# Antibody variants against a DUF4258 domain-containing protein

The target, a bacterial DUF4258 domain-containing protein: MECDTLEFSRHALMKMFTRGITVDDIRSIVNLGEIINDYPDDKPLPSALLLGFIDNKPLHVVLARDIQKKHCIIVTAYVPDIALWQADFKTRKQ

The starting antibody Fv, with heavy (H:) and light (L:) chains each numbered sequentially: VH: QVQLVQSGAEVKKPGASVKVSCKASGYTFTDYSIHWVRQAPGQGLEWMGYILLKYDYEKYNEKFKGKATMTSDTSASTAYMELSSLRSDDTAVYYCARHDYSIYGFDYWGQGTTVTVSS VL: DIVMTQSPSTLSASVGDRVTITCKASQSVGKYLAWYQQKPGKAPKLLISDASKLQSGVPSRFSGSGSGTEFTLTISSLQPDDFATYFCQQLNSTPYTFGQGTKLEIK

Predicted structure:
């Protein structure tokens, strides 16, 4: 995912704080993670769901991006719940 | 038809606060950002900041951090801007405007709210 | 902050004239530039987005050009309704600064 700038929503910062997710974790996943869902028609901005791993722990990152400016806004981040996600962390159960 | 309708004119004393509203209609409120712009008497336009309603994200012009607070009520399709610790140089017309990220420009504006701060 | 400088600050012209207003940015803003018209006591009205994209309902006598640091707004044949103040705005990076304005007056 190409992001020339990276900003964090208030919601994302609060969730990262309570979940022990760092800004460096998010930057790593934005740079090296896999896009597992892409929503190019989302308004106000196209959005995507990324999967990456920090110390072998899966993380999901939701971002919105101004594609022309490569300006990215982190919407939320979380550890995917194994009750809701298949073992690959890419496919939602049921 | 897209409309942004702002609250009426306000006269305040120094040290007071004011909350300006901007009610949107005719479009999906959360699909666009709302920007705030001020115009002091006889002066140009000054960008104050925006709120991205869907993501609960705000960005302020550094000049107005601590002065302005932008919020919204998405169930009422209404954006708000509160100005605190008012001074006489806060006297201005305050506009809300909509930004469509498919273009680079503010395509619809509220009618403006005059805030007058006088002793 | 990106400083947007308009010239001229005031322009006197007659109905039927071709007029040009210039906007210069202190650093490149790509194509992320808008032009607005404002009449006394009214909100600004968007004329041009993306440096050159004419907005719906804006007369075709208005046109915009430029990229990077230098931009122009042109009115090919001035009409009575066009006497107003014109502003440019960059939307490349926050704060999204405006030019100081150009007041277009009847000669």
């Amino acid at each position: 995912m190409e992001c020339d700038t990276l900003e964090f929503s208030r919601h994302a910062l609060m969730k990262m704080f309570t979940r022990g997710i760092t800004v460096d974790d998010i930057r790593s996943i934005v740079n090296l993670g896999e896009i597992i869902n892409d929503y190019p028609d989302d308004k106000p901005l196209p959005s995507a769901l990324l999967l990456g791993f920090i110390d072998n722990k899966p993380l999901h990152v939701v971002l919105a991006r101004d594609i022309q400016k490569k300006h990215c806004i982190i919407v939320t981040a979380y550890v995917p719940d194994i009750a809701l996600w298949q073992a690959d962390f890419k496919t939602r159960k049921q | 038809q897209v409309q942004l309708v702002q609250s009426g004119a306000e006269v305040k004393k120094p040290g007071a606060s004011v909350k300006v509203s901007c009610k949107a209609s005719g479009y999906t409120f959360t699909d666009y950002s709302i920007h705030w712009v001020r115009q002091a008497p006889g002066q140009g336009l000054e960008w104050m900041g925006y709120i991205l309603l869907k993501y609960d994200y705000e960005k302020y012009n550094e000049k107005f951090k601590g002065k302005a607070t932008m919020t919204s009520d998405t169930s009422a399709s209404t954006a708000y801007m509160e100005l605190s610790s008012l001074r006489s140089d806060d006297t201005a017309v305050y506009y809300c405007a909509r930004h469509d990220y498919s273009i680079y420009g503010f395509d619809y504006w509220g009618q403006g709210t005059t805030v007058t701060v006088s002793s | 902050d990106i400083v947007m400088t308009q010239s001229p600050s005031t322009l006197s012209a007659s109905v039927g004239d071709r007029v040009t207003i210039t906007c210069k940015a202190s650093q490149s803003v790509g194509k992320y530039l808008a032009w607005y018209q404002q009449k006394p006591g009214k909100a600004p009205k968007l004329l041009i987005s993306d440096a050159s994209k004419l907005q719906s309902g804006v007369p075709s006598r208005f046109s915009g050009s430029g990229s990077g640091t230098e931009f122009t707004l042109t009115i090919s044949s001035l009409q009575p309704d066009d006497f107003a103040t014109y502003f440019c705005q960059q939307l490349n990076s926050t704060p999204y600064t405006f030019g100081q304005g150009t007041k277009l007056e009847i000669k």

All structures and outcomes here are computed predictions, and none has been checked by experiment.

## The heavy-chain loops

H:Asp31 rests against target Lys43, while H:Tyr55 contacts target Pro44, Ala64 and Val75 and hydrogen-bonds to the Leu45 backbone. Assume H:Asp31Asn and H:Tyr55Gly are introduced. Is binding predicted to drop?

Yes, it is predicted to drop, and the starting design stays. The variant has no reliable modelled placement. Glycine supplies neither the ring nor the hydroxyl, a likely cost, although the two substitutions cannot be separated.

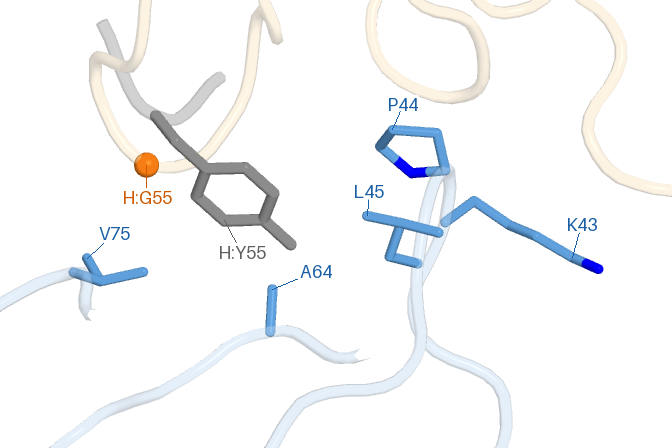
H:Tyr55Gly near target Pro44, Leu45, Ala64 and Val75, with the old side chain gray, the new residue orange and the target blue. Throughout, dashed lines are the polar contacts of just the one model drawn; some don't hold up in repeat predictions, and the text doesn't count them.

H:Asp100 only grazes target Lys43. Judge the H:Asp100Pro variant: does predicted binding drop?

Yes, it drops, and no dependable complex emerges. With so little direct contact to lose, proline may be distorting CDR-H3, or the acidic charge may matter near the lysine.

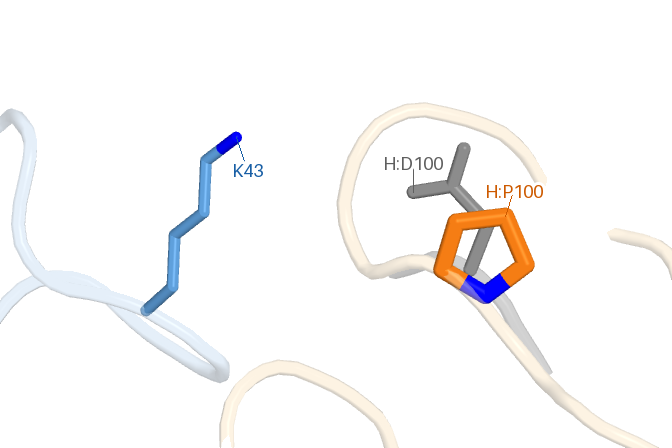
H:Asp100Pro beside target Lys43.

H:Tyr57 lies against target Glu7, Phe8, Ser9 and Ile73. Which direction does predicted affinity move with H:Tyr57Phe?

Upward, making this the best design so far. The ring still meets target Glu7, Phe8 and Ile73. H:Asp56 gains a backbone-to-backbone hydrogen bond with target Arg10 and H:Tyr104 settles against target Asp66, while L:Asn92 loses its backbone bond to target Lys69. This largely strand-built patch seems to suit a ring with no hydroxyl to accommodate.

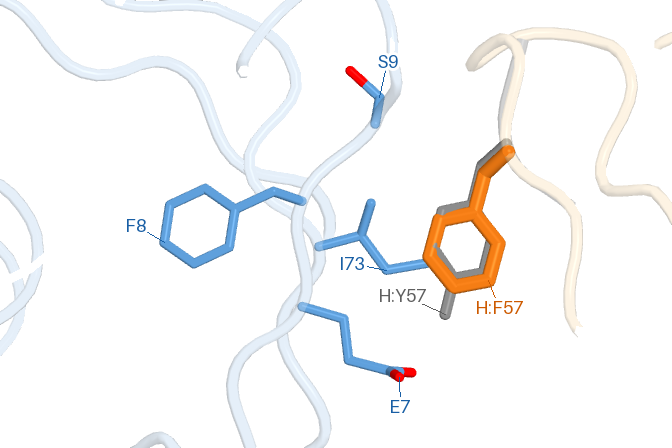
H:Tyr57Phe with target Glu7, Phe8, Ser9 and Ile73.

H:Asp31 contacts target Lys43, and H:Leu52 leans on target Pro44. Does the variant with H:Asp31Glu and H:Leu52Arg show enhanced predicted affinity over the best design so far?

No, it is greatly diminished, and the binding geometry is uncertain. A long, charged arginine probably fits poorly against the nonpolar proline ring, though the glutamate may contribute.

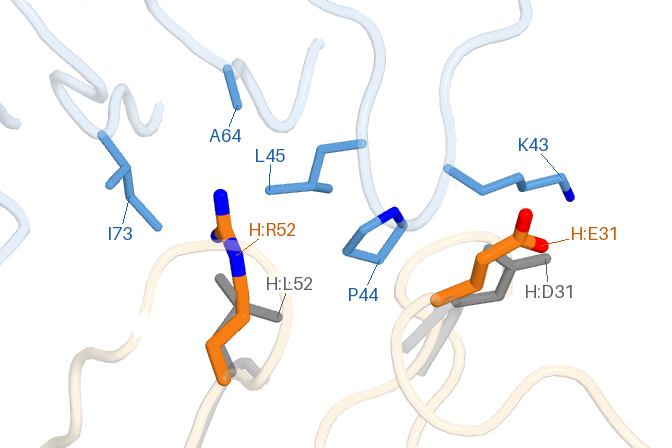
H:Leu52Arg and H:Asp31Glu laid onto the earlier pose, with target Lys43, Pro44 and Leu45.

H:Tyr32 brushes target Pro44, which H:Leu52 contacts more fully. Assume H:Tyr32Leu and H:Leu52Val are introduced. Is binding predicted to drop?

Yes, sharply. Both new side chains only skim the proline. The H:Asp56 backbone bond to target Arg10 and the H:Tyr104 packing against target Asp66 disappear, while the L:Asn92 bond to target Lys69 returns. Valine seems too short here, and losing the tyrosine ring may add to the cost.

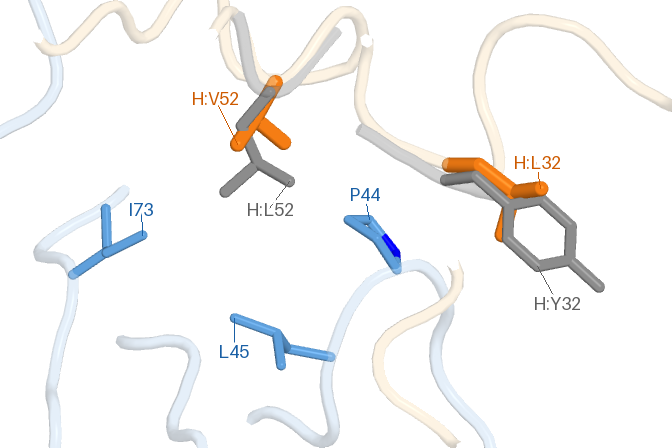
H:Leu52Val and H:Tyr32Leu with target Pro44, Leu45 and Ile73.

## Around target Lys69, Ile73 and Pro44

H:Tyr104 hydrogen-bonds to target Asp66 and lies against it, Gln68 and Lys69. The L:Leu91 backbone bonds to that same lysine. Judge the variant with H:Tyr104Phe and L:Leu91Tyr: does predicted binding drop?

Yes, steeply. H:Phe104 retains only target Gln68, L:Tyr91 keeps the backbone bond, and H:Asp56 loses its backbone bond to target Arg10. Removing the hydroxyl that donates to the aspartate is a plausible cause, as is crowding by the larger L:Tyr91.

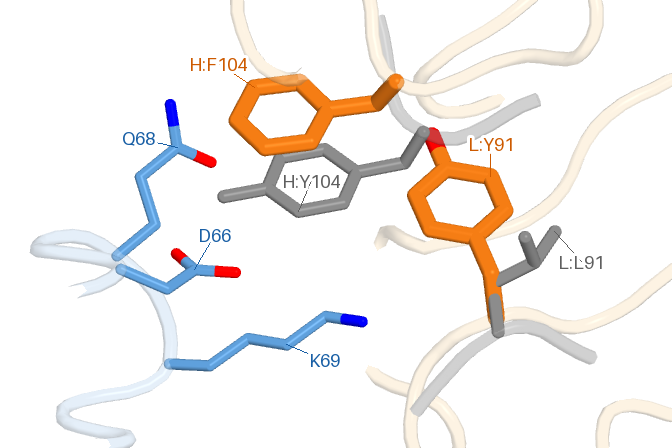
H:Tyr104Phe and L:Leu91Tyr with target Asp66, Gln68 and Lys69.

H:Phe57 covers target Glu7, Phe8 and Ile73, whereas L:Tyr96 scarcely reaches target Lys69. Which direction does predicted affinity move with H:Phe57Trp and L:Tyr96Arg?

Far downward, with no trustworthy placement. Tryptophan may be too bulky for the patch, or arginine may repel the target lysine.

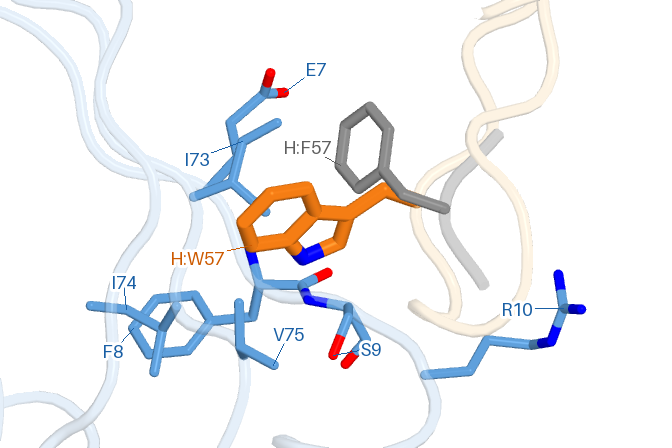
H:Phe57Trp laid onto the earlier pose, with target Glu7, Phe8, Ser9 and Ile73.

At target Pro44, H:Tyr32 still makes marginal contact and H:Leu52 a firmer one. Does the variant with H:Tyr32Met and H:Leu52Val show enhanced predicted affinity?

No, it is diminished. Both replacements hardly reach the proline, although H:Tyr55 adds contact with target Ile73 and H:Phe57 with target Ser9. Alongside H:Val52, methionine at H:32 costs less than leucine, perhaps because it is more flexible.

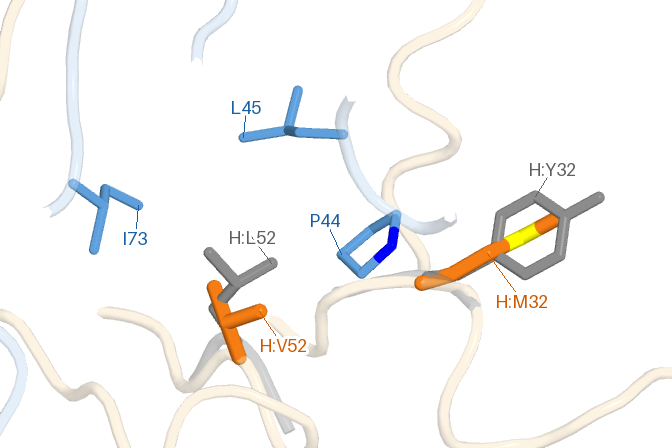
H:Leu52Val and H:Tyr32Met with target Pro44, Leu45 and Ile73.

H:Lys54 hydrogen-bonds to the backbone of target Lys43 and lies along Pro44. Assume H:Lys54Arg is introduced. Is binding predicted to drop?

No, it is predicted to stay about level, and lysine is retained. Arginine makes the same contacts, presumably because it also carries a hydrogen-bond donor on a long, positive side chain.

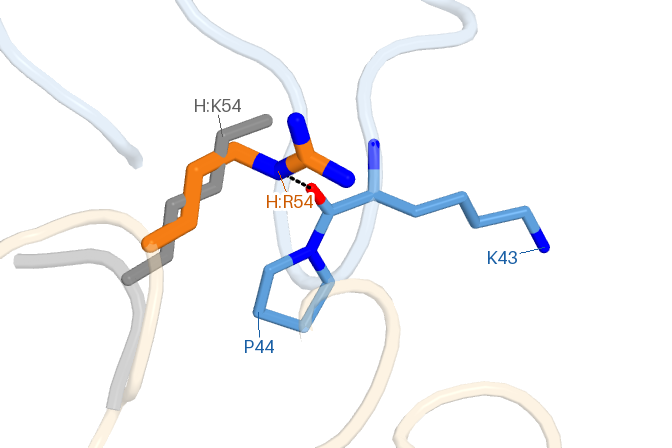
H:Lys54Arg with target Lys43 and Pro44.

## The light-chain side

H:Phe106 has no consistent target contact, and L:Tyr32 rests on target Lys69. Judge the variant with H:Phe106Met and L:Tyr32Phe: does predicted binding drop?

No, it climbs, and both substitutions join H:Tyr57Phe in the best design so far. L:Phe32 contacts target Gln68 as well as Lys69, although the H:Asp56 backbone bond to target Arg10 is lost. The plain ring may sit better against those side chains' carbon segments, or methionine may help indirectly.

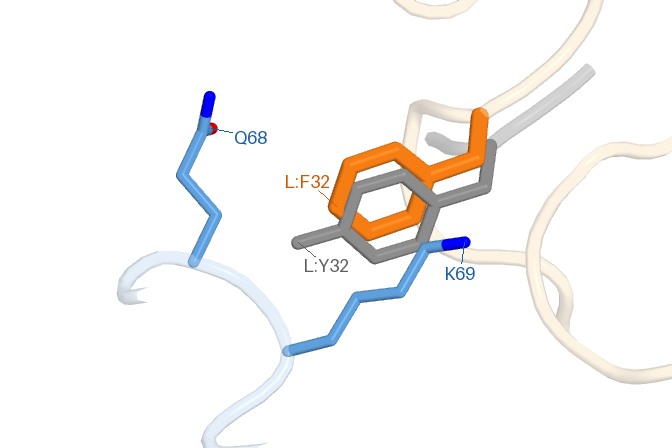
L:Tyr32Phe with target Gln68 and Lys69.

H:Leu53 makes no lasting target contact, while L:Lys31 hydrogen-bonds to target Gln68. Which direction does predicted affinity move with H:Leu53Pro and L:Lys31Arg?

Upward, and both are carried forward. Neither new residue engages the target steadily, so the contacts do not explain the gain. Proline might stiffen CDR-H2 in a useful shape, but its effect is not isolated.

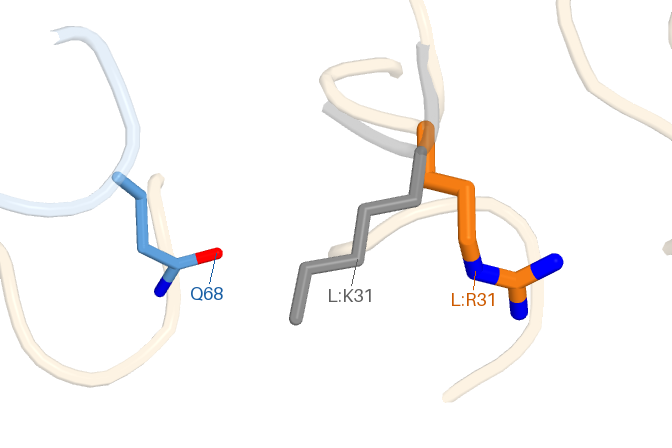
L:Lys31Arg with target Gln68.

H:Tyr104 bonds to target Asp66 and contacts Gln68 and Lys69, and the L:Leu91 backbone bonds to target Lys69. Does the variant with H:Tyr104Asn and L:Leu91Glu show enhanced predicted affinity over the best design so far?

No, it is much diminished. The antibody shifts, with H:Asn104 hydrogen-bonding to target Arg27 and the Leu6 backbone, and L:Glu91 forming a salt bridge and backbone bond with that arginine. These polar contacts apparently cannot replace the original fit.

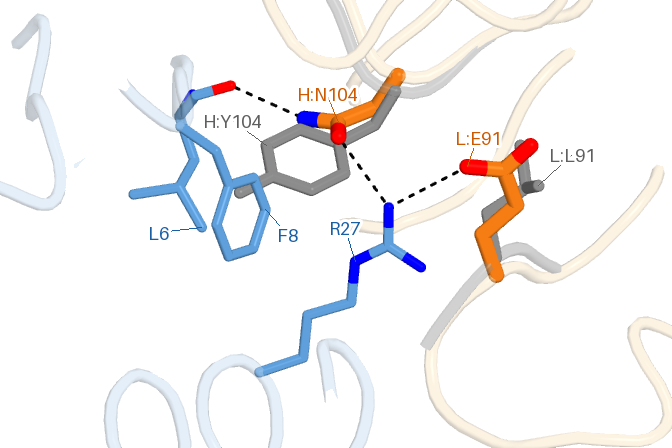
H:Tyr104Asn and L:Leu91Glu with target Leu6, Phe8 and Arg27, the old binder laid onto the new pose.

## CDR-H2 and its surroundings

H:Thr30 grazes target Lys43 and Pro44, and H:Phe57 now spans target Glu7, Phe8, Ser9 and Ile73. Assume H:Thr30Gly and H:Phe57Asn are introduced. Is binding predicted to drop?

Yes, by a wide margin. H:Gly30 brushes only target Pro44. H:Asn57 keeps target Ser9 and, like H:Tyr50, gains a hydrogen bond to target Glu7, but leaves Phe8 and Ile73. Salt bridges from H:Asp56 to target Arg10 and H:Lys59 to target Glu7 vanish. The ring's nonpolar surface probably matters more than the added bonds, though glycine may also loosen CDR-H1.

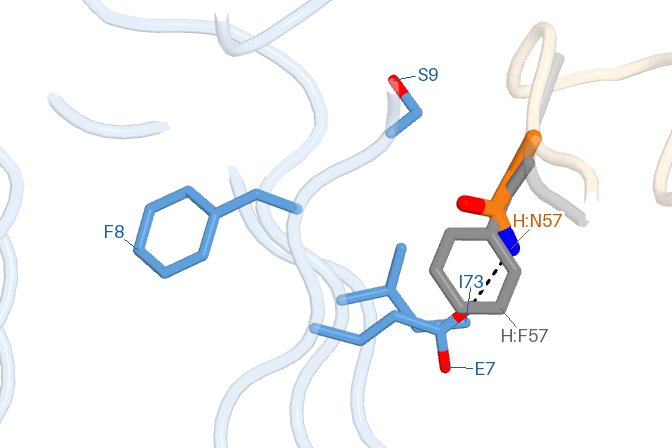
H:Phe57Asn with target Glu7, Phe8, Ser9 and Ile73.

H:Leu52 sits on target Pro44. In the best design so far, H:Asp56 holds target Arg10 through packing, a salt bridge and a backbone hydrogen bond. Judge the variant with H:Leu52Glu and H:Asp56Arg: does predicted binding drop?

Yes, heavily, and no reliable complex emerges. Either change could be responsible, since one puts charge on a nonpolar contact and the other sets arginine against arginine.

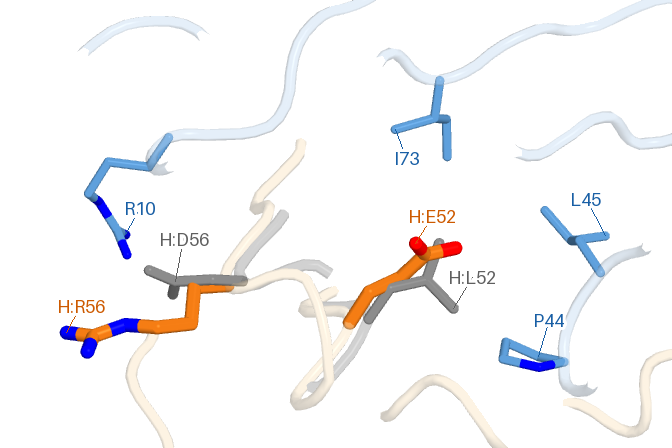
H:Leu52Glu and H:Asp56Arg laid onto the earlier pose, with target Arg10, Pro44, Leu45 and Ile73.

H:Tyr32 skims target Pro44, while H:Lys54 contacts it and bonds to the target Lys43 backbone. Which direction does predicted affinity move with H:Tyr32Ile and H:Lys54Glu?

Far downward. The antibody moves, and neither replacement keeps steady contact. H:Tyr101 loses its packing against target Pro44, as does H:Tyr104 against target Asp66 and Gln68. Glutamate cannot donate lysine's hydrogen bond, which may explain part of the loss.

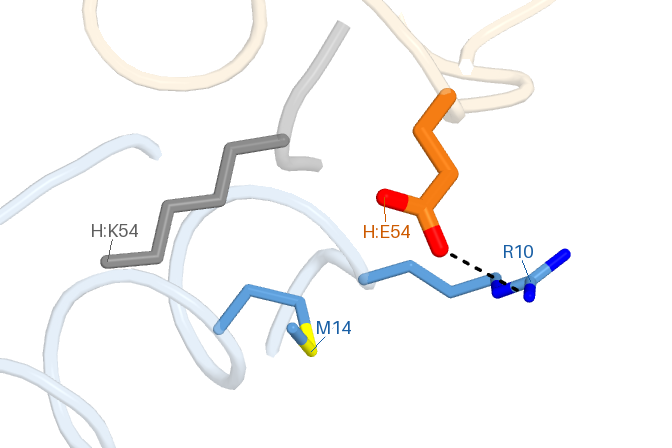
H:Lys54Glu with target Arg10 and Met14, the old binder laid onto the new pose.

H:Leu52 contacts target Pro44, and L:Tyr96 just reaches target Lys69. Does the variant with H:Leu52Met and L:Tyr96Met show enhanced predicted affinity?

No, it is comparable, and neither substitution is kept. H:Met52 reaches target Pro44, Leu45 and Ile73, while L:Met96 remains marginal. Methionine appears to preserve the nonpolar fit, but broader contact brings this pair no clear gain.

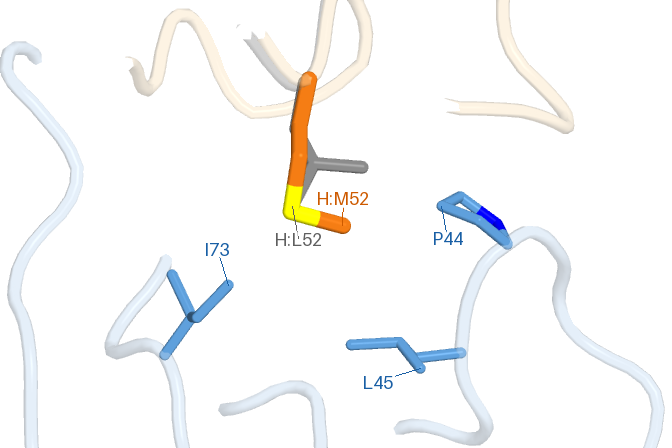
H:Leu52Met with target Pro44, Leu45 and Ile73.

H:Lys54 engages target Pro44 and the Lys43 backbone, whereas L:Thr94 has no regular target partner. Assume H:Lys54Arg and L:Thr94Asp are introduced. Is binding predicted to drop?

No, it is predicted to stay about level, leaving the best design so far unchanged. Arginine again reproduces lysine's contacts, and L:Asp94 finds no steady partner, so its charge probably matters little.

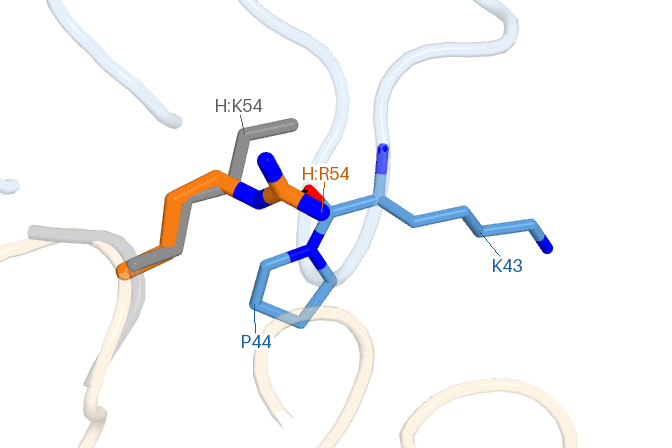
H:Lys54Arg beside target Lys43 and Pro44.

H:Tyr32 lightly touches target Pro44, where H:Lys54 lies while bonding to the target Lys43 backbone. Judge the variant with H:Tyr32Val and H:Lys54Tyr: does predicted binding drop?

Yes, greatly, and its placement is unresolved. A rigid ring may be unable to reproduce lysine's bond, and valine may remove support within CDR-H1.

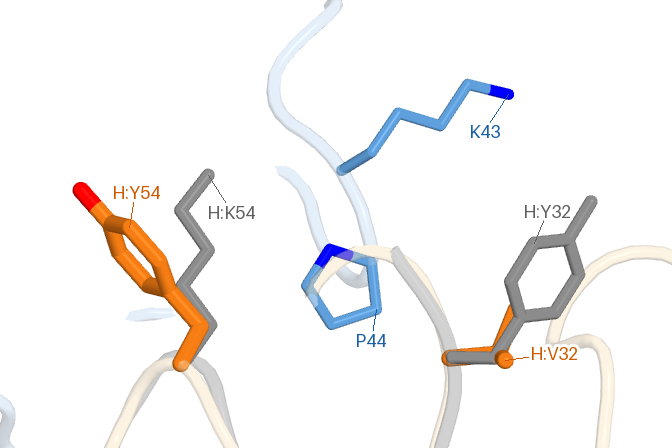
H:Lys54Tyr and H:Tyr32Val laid onto the earlier pose, with target Lys43 and Pro44.

## The whole interface

The best design overall carries H:Leu53Pro, H:Tyr57Phe, H:Phe106Met, L:Lys31Arg and L:Tyr32Phe. Its interface is confidently modelled, and it is predicted to bind far better than the start.

Its sequence: VH: QVQLVQSGAEVKKPGASVKVSCKASGYTFTDYSIHWVRQAPGQGLEWMGYILPKYDFEKYNEKFKGKATMTSDTSASTAYMELSSLRSDDTAVYYCARHDYSIYGMDYWGQGTTVTVSS VL: DIVMTQSPSTLSASVGDRVTITCKASQSVGRFLAWYQQKPGKAPKLLISDASKLQSGVPSRFSGSGSGTEFTLTISSLQPDDFATYFCQQLNSTPYTFGQGTKLEIK

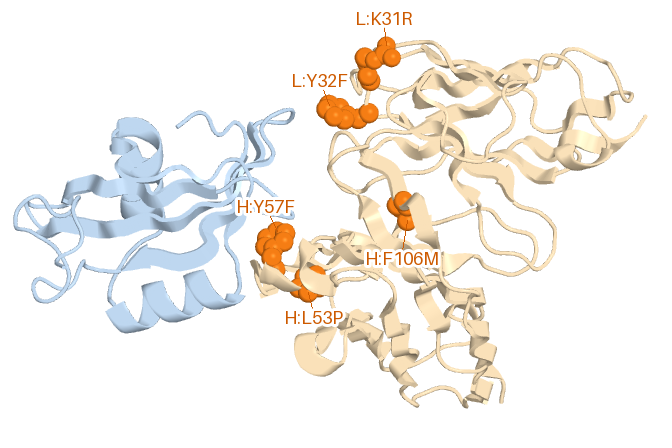
The final complex, with the target pale blue, the binder pale orange and side chains that differ from the start as orange spheres.

The predictions favor an interface centred on CDR-H2. Around target Pro44, they favor leucine or methionine at H:52, lysine or arginine at H:54, and retained tyrosines at H:55 and H:101. Phenylalanine at H:57 suits target Phe8 and Ile73, flanked by acidic H:Asp56 and H:Glu58 for target Arg10 and basic H:Lys59 for target Glu7. At target Asp66, Gln68 and Lys69, the favored arrangement combines H:Tyr104 with its hydroxyl, L:Phe32 and the L:Leu91 backbone bond.

The predictions disfavor proline at H:100. On the less certain evidence of paired substitutions, they also disfavor charged or shorter residues at H:52, glutamate or tyrosine at H:54, glycine at H:55, charge reversal at H:56, asparagine or tryptophan at H:57, and replacing H:Tyr32 or H:Tyr104.